Biochemist: The target is an Asgard group protein, annotated as transcription regulator AsnC/Lrp ligand binding domain-containing protein.

Target sequence: MIKGLMVIKAEAGRWKAVVEELRKLKKIKSISTLAGIYDLLVEIQVNEMEELNEIMLEKIDRIEGIINTNTFIVLKDYK

Starting nanobody, numbered sequentially: EVQLVESGGGLVEAGGSLRLSCVASGLVALIHGMAWFRQVPGQEREFVSHIRWGRDSTYYADSVKGRFTISRDNAKNAMYLQMNELKPDDTAVYYCAASNGHIRDPGDASLYNFWGQGTQVTVSS

Predicted structure:
Amino acid sequence: MIKGLMVIKAEAGRWKAVVEELRKLKKIKSISTLAGIYDLLVEIQVNEMEELNEIMLEKIDRIEGIINTNTFIVLKDYK
Amino acid sequence: EVQLVESGGGLVEAGGSLRLSCVASGLVALIHGMAWFRQVPGQEREFVSHIRWGRDSTYYADSVKGRFTISRDNAKNAMYLQMNELKPDDTAVYYCAASNGHIRDPGDASLYNFWGQGTQVTVSS
């Protein structure tokens, strides 16, 4: 199981529409709104890195209203 | 994480051609797009060209349109810059850069997370 975290900066007034498109994606485990320089934090869980790459390039990249994103791979969770 | 290595720089006469290569290694599945920037000492890095990894979307700075062509080879995790009709003003260190996400403005160097060491291109008059 591979966990990716993606931060998203959205166009002003477009973050709700972006969230609705993200909710259509089954591999997204959570979507959080943020206060700060990014607007959204998305947790993605996949079985293989190629699946994460496809979601990033072919699905999320096609959503209108996104200014930029950054994707990270979680190496370890500390509790 | 992602390592980028440029090659193909050198000395060339004005009007000549060079082909730059950038090979990516490591966690290459994180790459969303790749770009070339160039820098003359004492100046800021200047955008040259960008290619989106998932699509054949390319972007060029006005100063190189029609003379430079960016391309990629996904099987080799490589990006290329074909530079034709070179001018002395093209003299610079050329850097390969990559992003781990969507970038609307490919000319903003601050949005690229991975950088190579650079390769020198010198165009003599």

Structural biologist: Every structure and outcome here comes from a prediction model's assessment of the interface, not from measurement.

Biochemist: Round one is A29K/R52G. In the binder's CDR1, A29 rests on target M49, and in CDR2, R52 forms a salt bridge with target D61. Tell me plainly whether the pair helps or harms predicted binding.

Structural biologist: Neither, really, so the starting design remains the parent. K29 keeps the M49 contact and adds a salt bridge to target E50, while G52 has no steady partner. The gain and loss may cancel, or both may matter little.

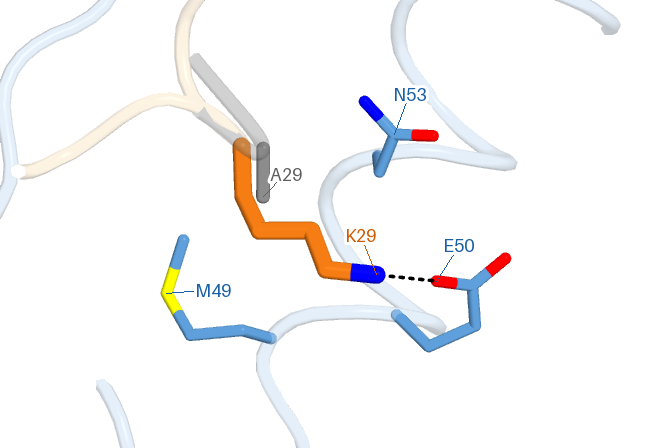
A29K beside target M49, E50 and N53, with the old side chain gray, the new one orange and target residues blue. In every panel, a dashed line is a polar contact in that particular model; the text goes by what most predictions agree on, which may be fewer bonds.

Biochemist: G101, in CDR3, only grazes target strand residues T69 and N70. Is the interaction likely to be reinforced by G101T?

Structural biologist: No, likely badly undermined, and the model cannot place the binder with confidence. Both neighbours of G101 make backbone hydrogen bonds to that strand, so a branched side chain may crowd the pairing or disfavor the loop's shape.

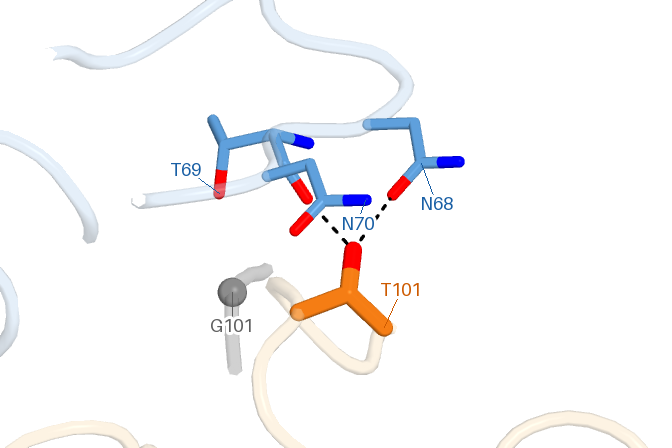
G101T with target N68, T69 and N70.

Biochemist: H102, next along CDR3, hydrogen-bonds to target D61, lies against I66 and pairs with the backbone of T69. Is H102F an upgrade?

Structural biologist: Yes, a predicted upgrade, and the new parent. F102 keeps the backbone pairing and presses against target D61, I66 and I67, while binder H32 gains a hydrogen bond to the target's M56 backbone. A larger, more hydrophobic ring seems worth more here than histidine's hydrogen bond.

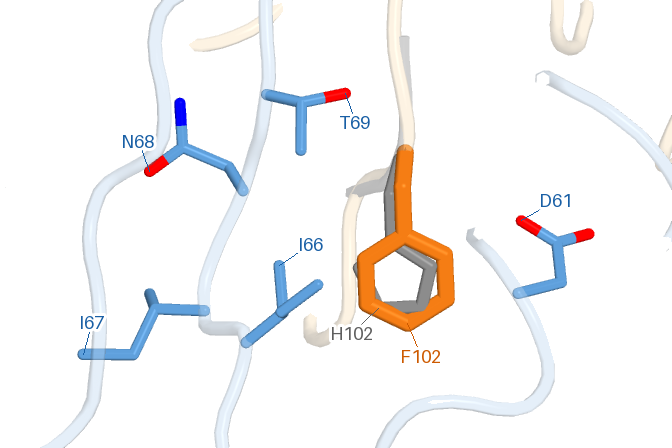
H102F among target D61, I66, I67, N68 and T69.

Biochemist: G54, in CDR2, brushes target L57 and E58. Would G54T be a step backward?

Structural biologist: Yes, predicted binding worsens, so glycine stays. T54 settles against L57 and binder R55 gains a salt bridge to target E58, but H32 loses its new hydrogen bond. Threonine may be bulky enough to shift the loops on this helix.

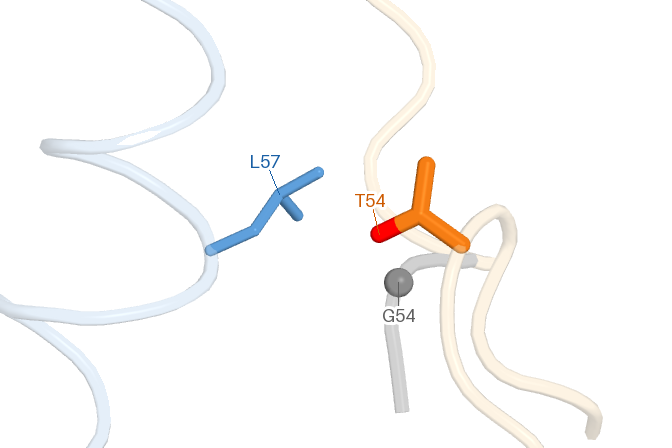
G54T next to target L57.

Biochemist: L30, in CDR1, leans on target I73. Tell me plainly whether L30S helps or harms.

Structural biologist: It harms predicted binding severely. S30 finds no lasting contact. Binder N113 gains a hydrogen bond to target N70, but H32 comes away from target M56 and R104 stops packing against target E11. Leucine probably supplies a hydrophobic anchor that small, polar serine cannot.

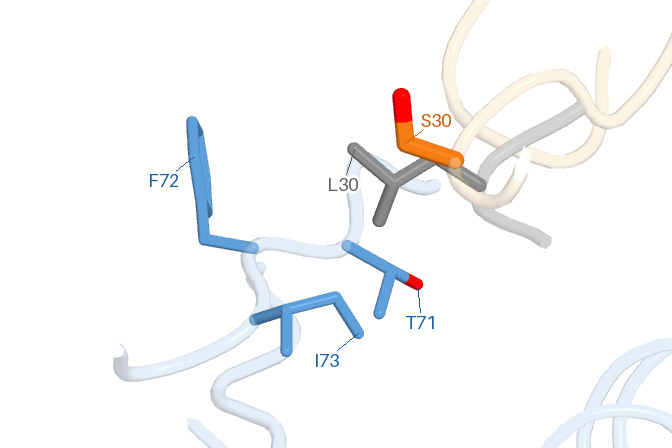
L30S near target T71, F72 and I73.

Biochemist: Back to binder A29, which sits on target M49. Is the interaction likely to be reinforced by A29P?

Structural biologist: No, likely left as is, and the parent stands. Proline touches M49 just as alanine does, so this position appears fairly tolerant.

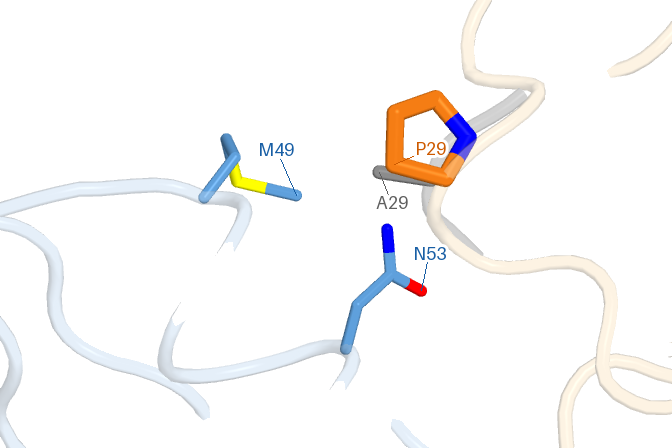
A29P with target M49 and N53.

Biochemist: Binder R55 lies near the target's R62, a like charge. R104, in CDR3, contacts target E11 and I67, with a salt bridge to the first and backbone pairing to the second. Is R55K/R104F an upgrade?

Structural biologist: No, a steep predicted downgrade, with no reliable docking. Lysine keeps the charge at 55, whereas phenylalanine cannot form the E11 salt bridge. That makes R104F my suspect, though this round doesn't separate them.

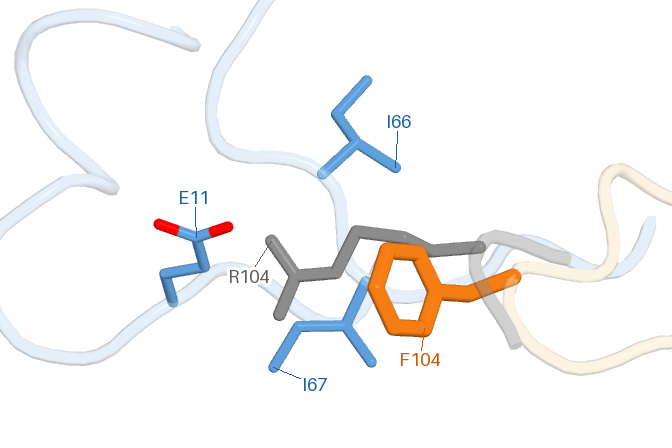
R104F beside target E11, I66 and I67.

Biochemist: Binder R52 salt-bridges target D61, and binder F102 lies against D61, I66 and I67. Would R52W/F102E be a step backward?

Structural biologist: Yes, predicted binding worsens drastically, and the binder's position becomes uncertain. Glutamate would put a negative charge beside D61 and two isoleucines just as the arginine's positive charge disappears. Tryptophan's bulk could also contribute.

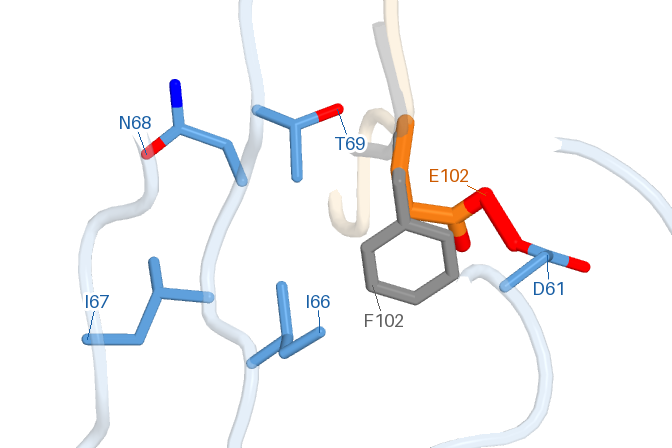
F102E among target D61, I66, I67, N68 and T69.

Biochemist: L111, in CDR3, scarcely reaches target N68. Tell me plainly whether L111F helps or harms.

Structural biologist: Neither, in the prediction, so leucine stays. The ring does make fuller contact with N68, but covering a polar side chain with a hydrophobic one probably earns little.

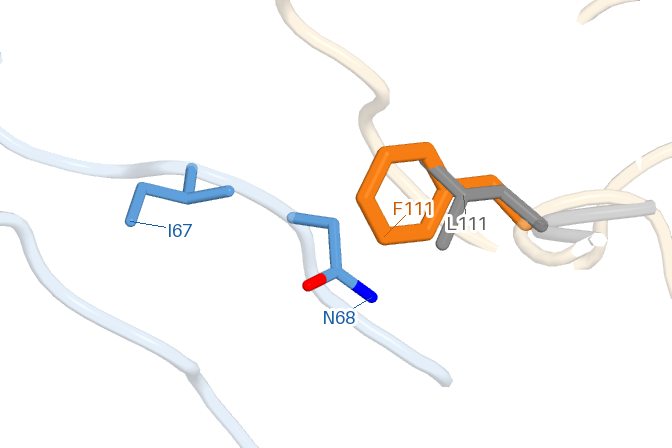
L111F near target I67 and N68.

Biochemist: Again, binder R55 is near target R62, and binder R104 holds target E11 and I67. Is the interaction likely to be reinforced by R55N/R104N?

Structural biologist: No, likely undermined. N55 has no steady contact, and binder H32 slips off target M56. N104 retains the packing and backbone pairing with I67 but loses E11. That missing salt bridge is a plausible cause, although two residues change.

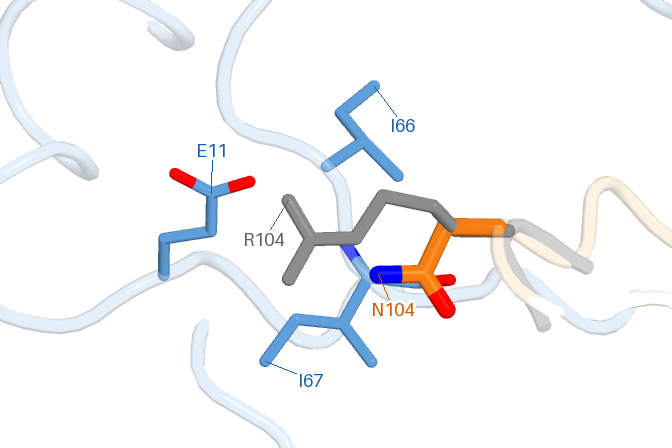
R104N with target E11, I66 and I67.

Biochemist: Now R104Y alone, replacing that same partner of target E11 and I67. Is it an upgrade?

Structural biologist: No, a large predicted downgrade, without a trustworthy binding pose. This isolates position 104. All three replacements remove the positive charge, and the designs with aromatics fare worst, suggesting that the site suits a flexible cation and accommodates rings poorly.

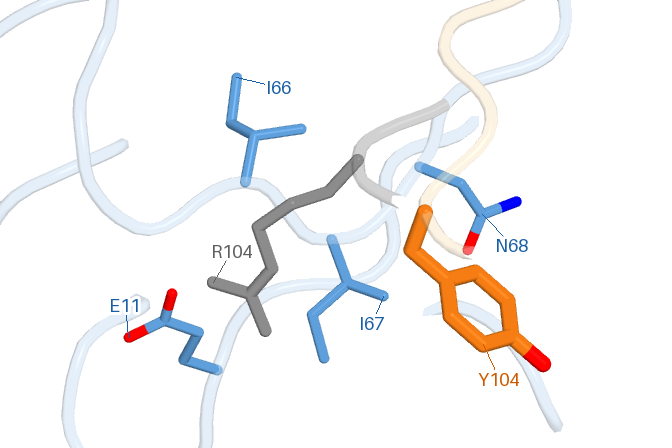
R104Y beside target E11, I66, I67 and N68.

Biochemist: N100, in CDR3, hydrogen-bonds to target N70 and to the backbone of T71. Would N100D be a step backward?

Structural biologist: Yes, predicted binding worsens sharply. D100 keeps most of those contacts, but the side-chain bond to T71's backbone goes, as does binder H32's bond to target M56. Aspartate lacks asparagine's hydrogen-bond donor, and its charge may be costly to bury.

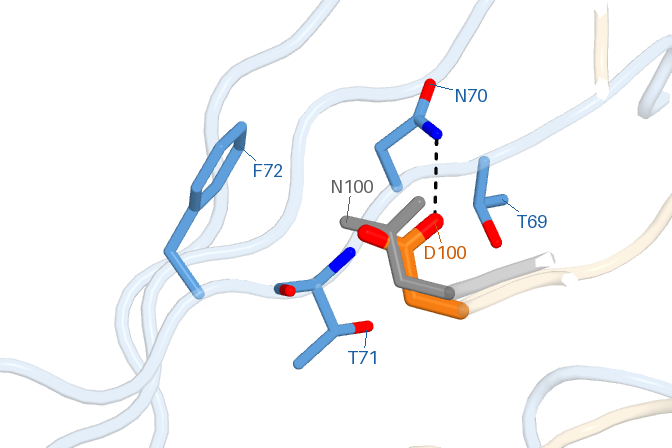
N100D along target T69, N70, T71 and F72.

Biochemist: Next is G54A/F102Y. Binder G54 skims target L57 and E58, while F102 covers target D61, I66 and I67. Tell me plainly whether this helps or harms.

Structural biologist: It helps predicted binding and becomes the parent. A54 only grazes L57, and Y102 keeps D61, I66 and the backbone pairing with target T69. Binder W53 now meets L57, and N113 hydrogen-bonds to target N70. The loops may seat better, but neither mutation can take sole credit.

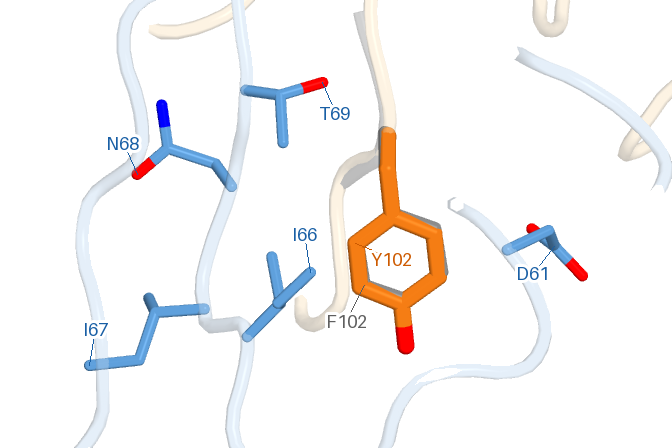
F102Y among target D61, I66, I67, N68 and T69.

Biochemist: In CDR1, H32 rests on target M56 and L57, and in CDR3, N113 has that bond to target N70. Is the interaction likely to be reinforced by H32Y/N113T?

Structural biologist: No, likely left as is, so neither is kept. Y32 preserves the packing and hydrogen-bonds to target D61, and binder A29 and L30 gain contacts with target N53 and T71, respectively. T113, however, hardly reaches N70, which may offset those gains.

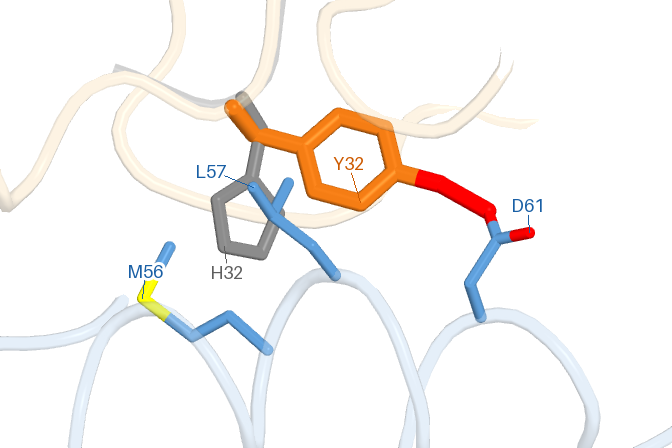
H32Y against target M56, L57 and D61.

Biochemist: Binder L30 sits against target I73, and G101 lightly touches target T69 and N70. Is L30F/G101A an upgrade?

Structural biologist: No, a major predicted downgrade, and no dependable pose emerges. Given the threonine result, even a methyl group may be too much at 101. Phenylalanine might also overfill leucine's place, and I can't divide the blame.

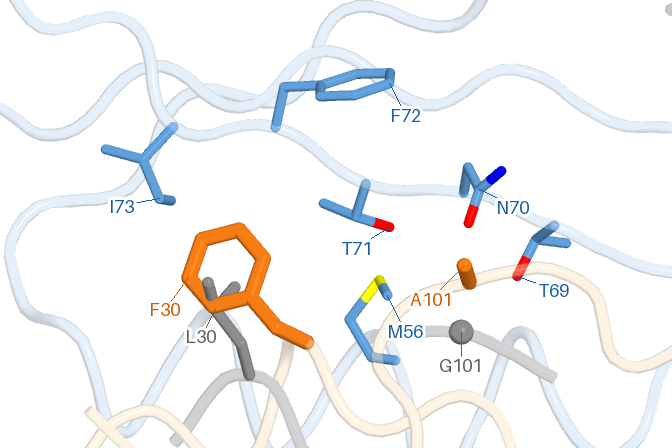
L30F/G101A with target M56 and the stretch from T69 to I73.

Biochemist: Binder H32 contacts target M56 and L57, and Y102 contacts target D61 and I66. Would H32D/Y102W be a step backward?

Structural biologist: Yes, predicted binding worsens. W102 keeps tyrosine's contacts, but D32 loses M56. Binder R52 and R55 gain hydrogen bonds to the target helix's backbone, while W53 and N113 lose their partners. A short acid near D61 looks unsuitable, though tryptophan may share responsibility.

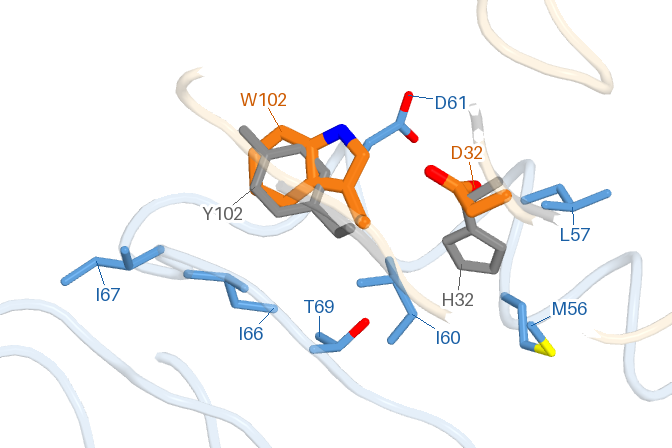
H32D/Y102W with target residues including M56, L57, D61, I66 and T69.

Biochemist: In this parent, binder R55 salt-bridges target D61 while lying close to target R62. Tell me plainly whether R55G helps or harms.

Structural biologist: It helps, by prediction, and is carried forward. G55 barely meets R62. Binder H32 now hydrogen-bonds to D61, A29's backbone bonds to target N53, and L30 reaches target T71. Relieving the repulsion probably outweighs the lost salt bridge. The earlier asparagine also removed this charge, but losing R104 could have masked any benefit.

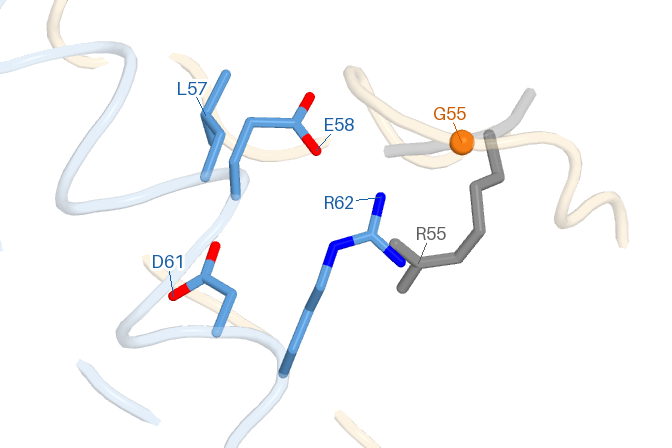
R55G near target L57, E58, D61 and R62.

Biochemist: Neither V28 in CDR1 nor P106 in CDR3 has a steady target contact. Is the interaction likely to be reinforced by V28T/P106V?

Structural biologist: Yes, likely reinforced, and both are kept. Neither new residue has a steady contact either, so the contacts don't explain the gain. An effect on loop shape is only a guess.

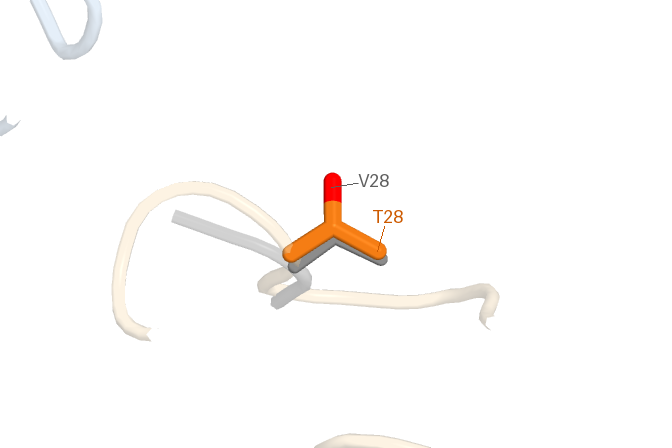
V28T, with no target residue close enough to be drawn.

Biochemist: Which design comes out best overall?

Structural biologist: That last one, carrying V28T/G54A/R55G/H102Y/P106V. It is predicted to bind far better than the start, with a confidently modelled interface.

Final sequence: EVQLVESGGGLVEAGGSLRLSCVASGLTALIHGMAWFRQVPGQEREFVSHIRWAGDSTYYADSVKGRFTISRDNAKNAMYLQMNELKPDDTAVYYCAASNGYIRDVGDASLYNFWGQGTQVTVSS

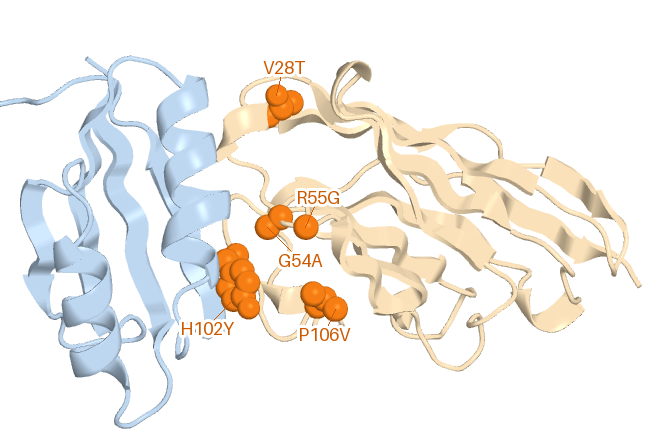
The final complex, with the target pale blue, the binder pale orange and side chains that differ from the start as orange spheres.

Biochemist: So what does this target want from a binder?

Structural biologist: The predictions favor a CDR3 that pairs its backbone with the target strand at I67, T69 and T71. On the binder, that goes with a neutral hydrogen-bonding amide at 100, glycine at 101, phenylalanine or tyrosine at 102 against target D61 and I66, and arginine at 104 for target E11.

They also favor hydrophobic contact from binder L30 to target I73, and a ring at binder 32 over target M56 and L57, with binder W53 alongside. Small residues suit binder 54 and 55, while 29 and 111 look tolerant.

On the binder, they argue against an acid at 100, and less certainly at 32 or 102, as well as serine at 30, threonine at 54, any side chain at 101, an aromatic at 104 and a positive charge facing the target's R62.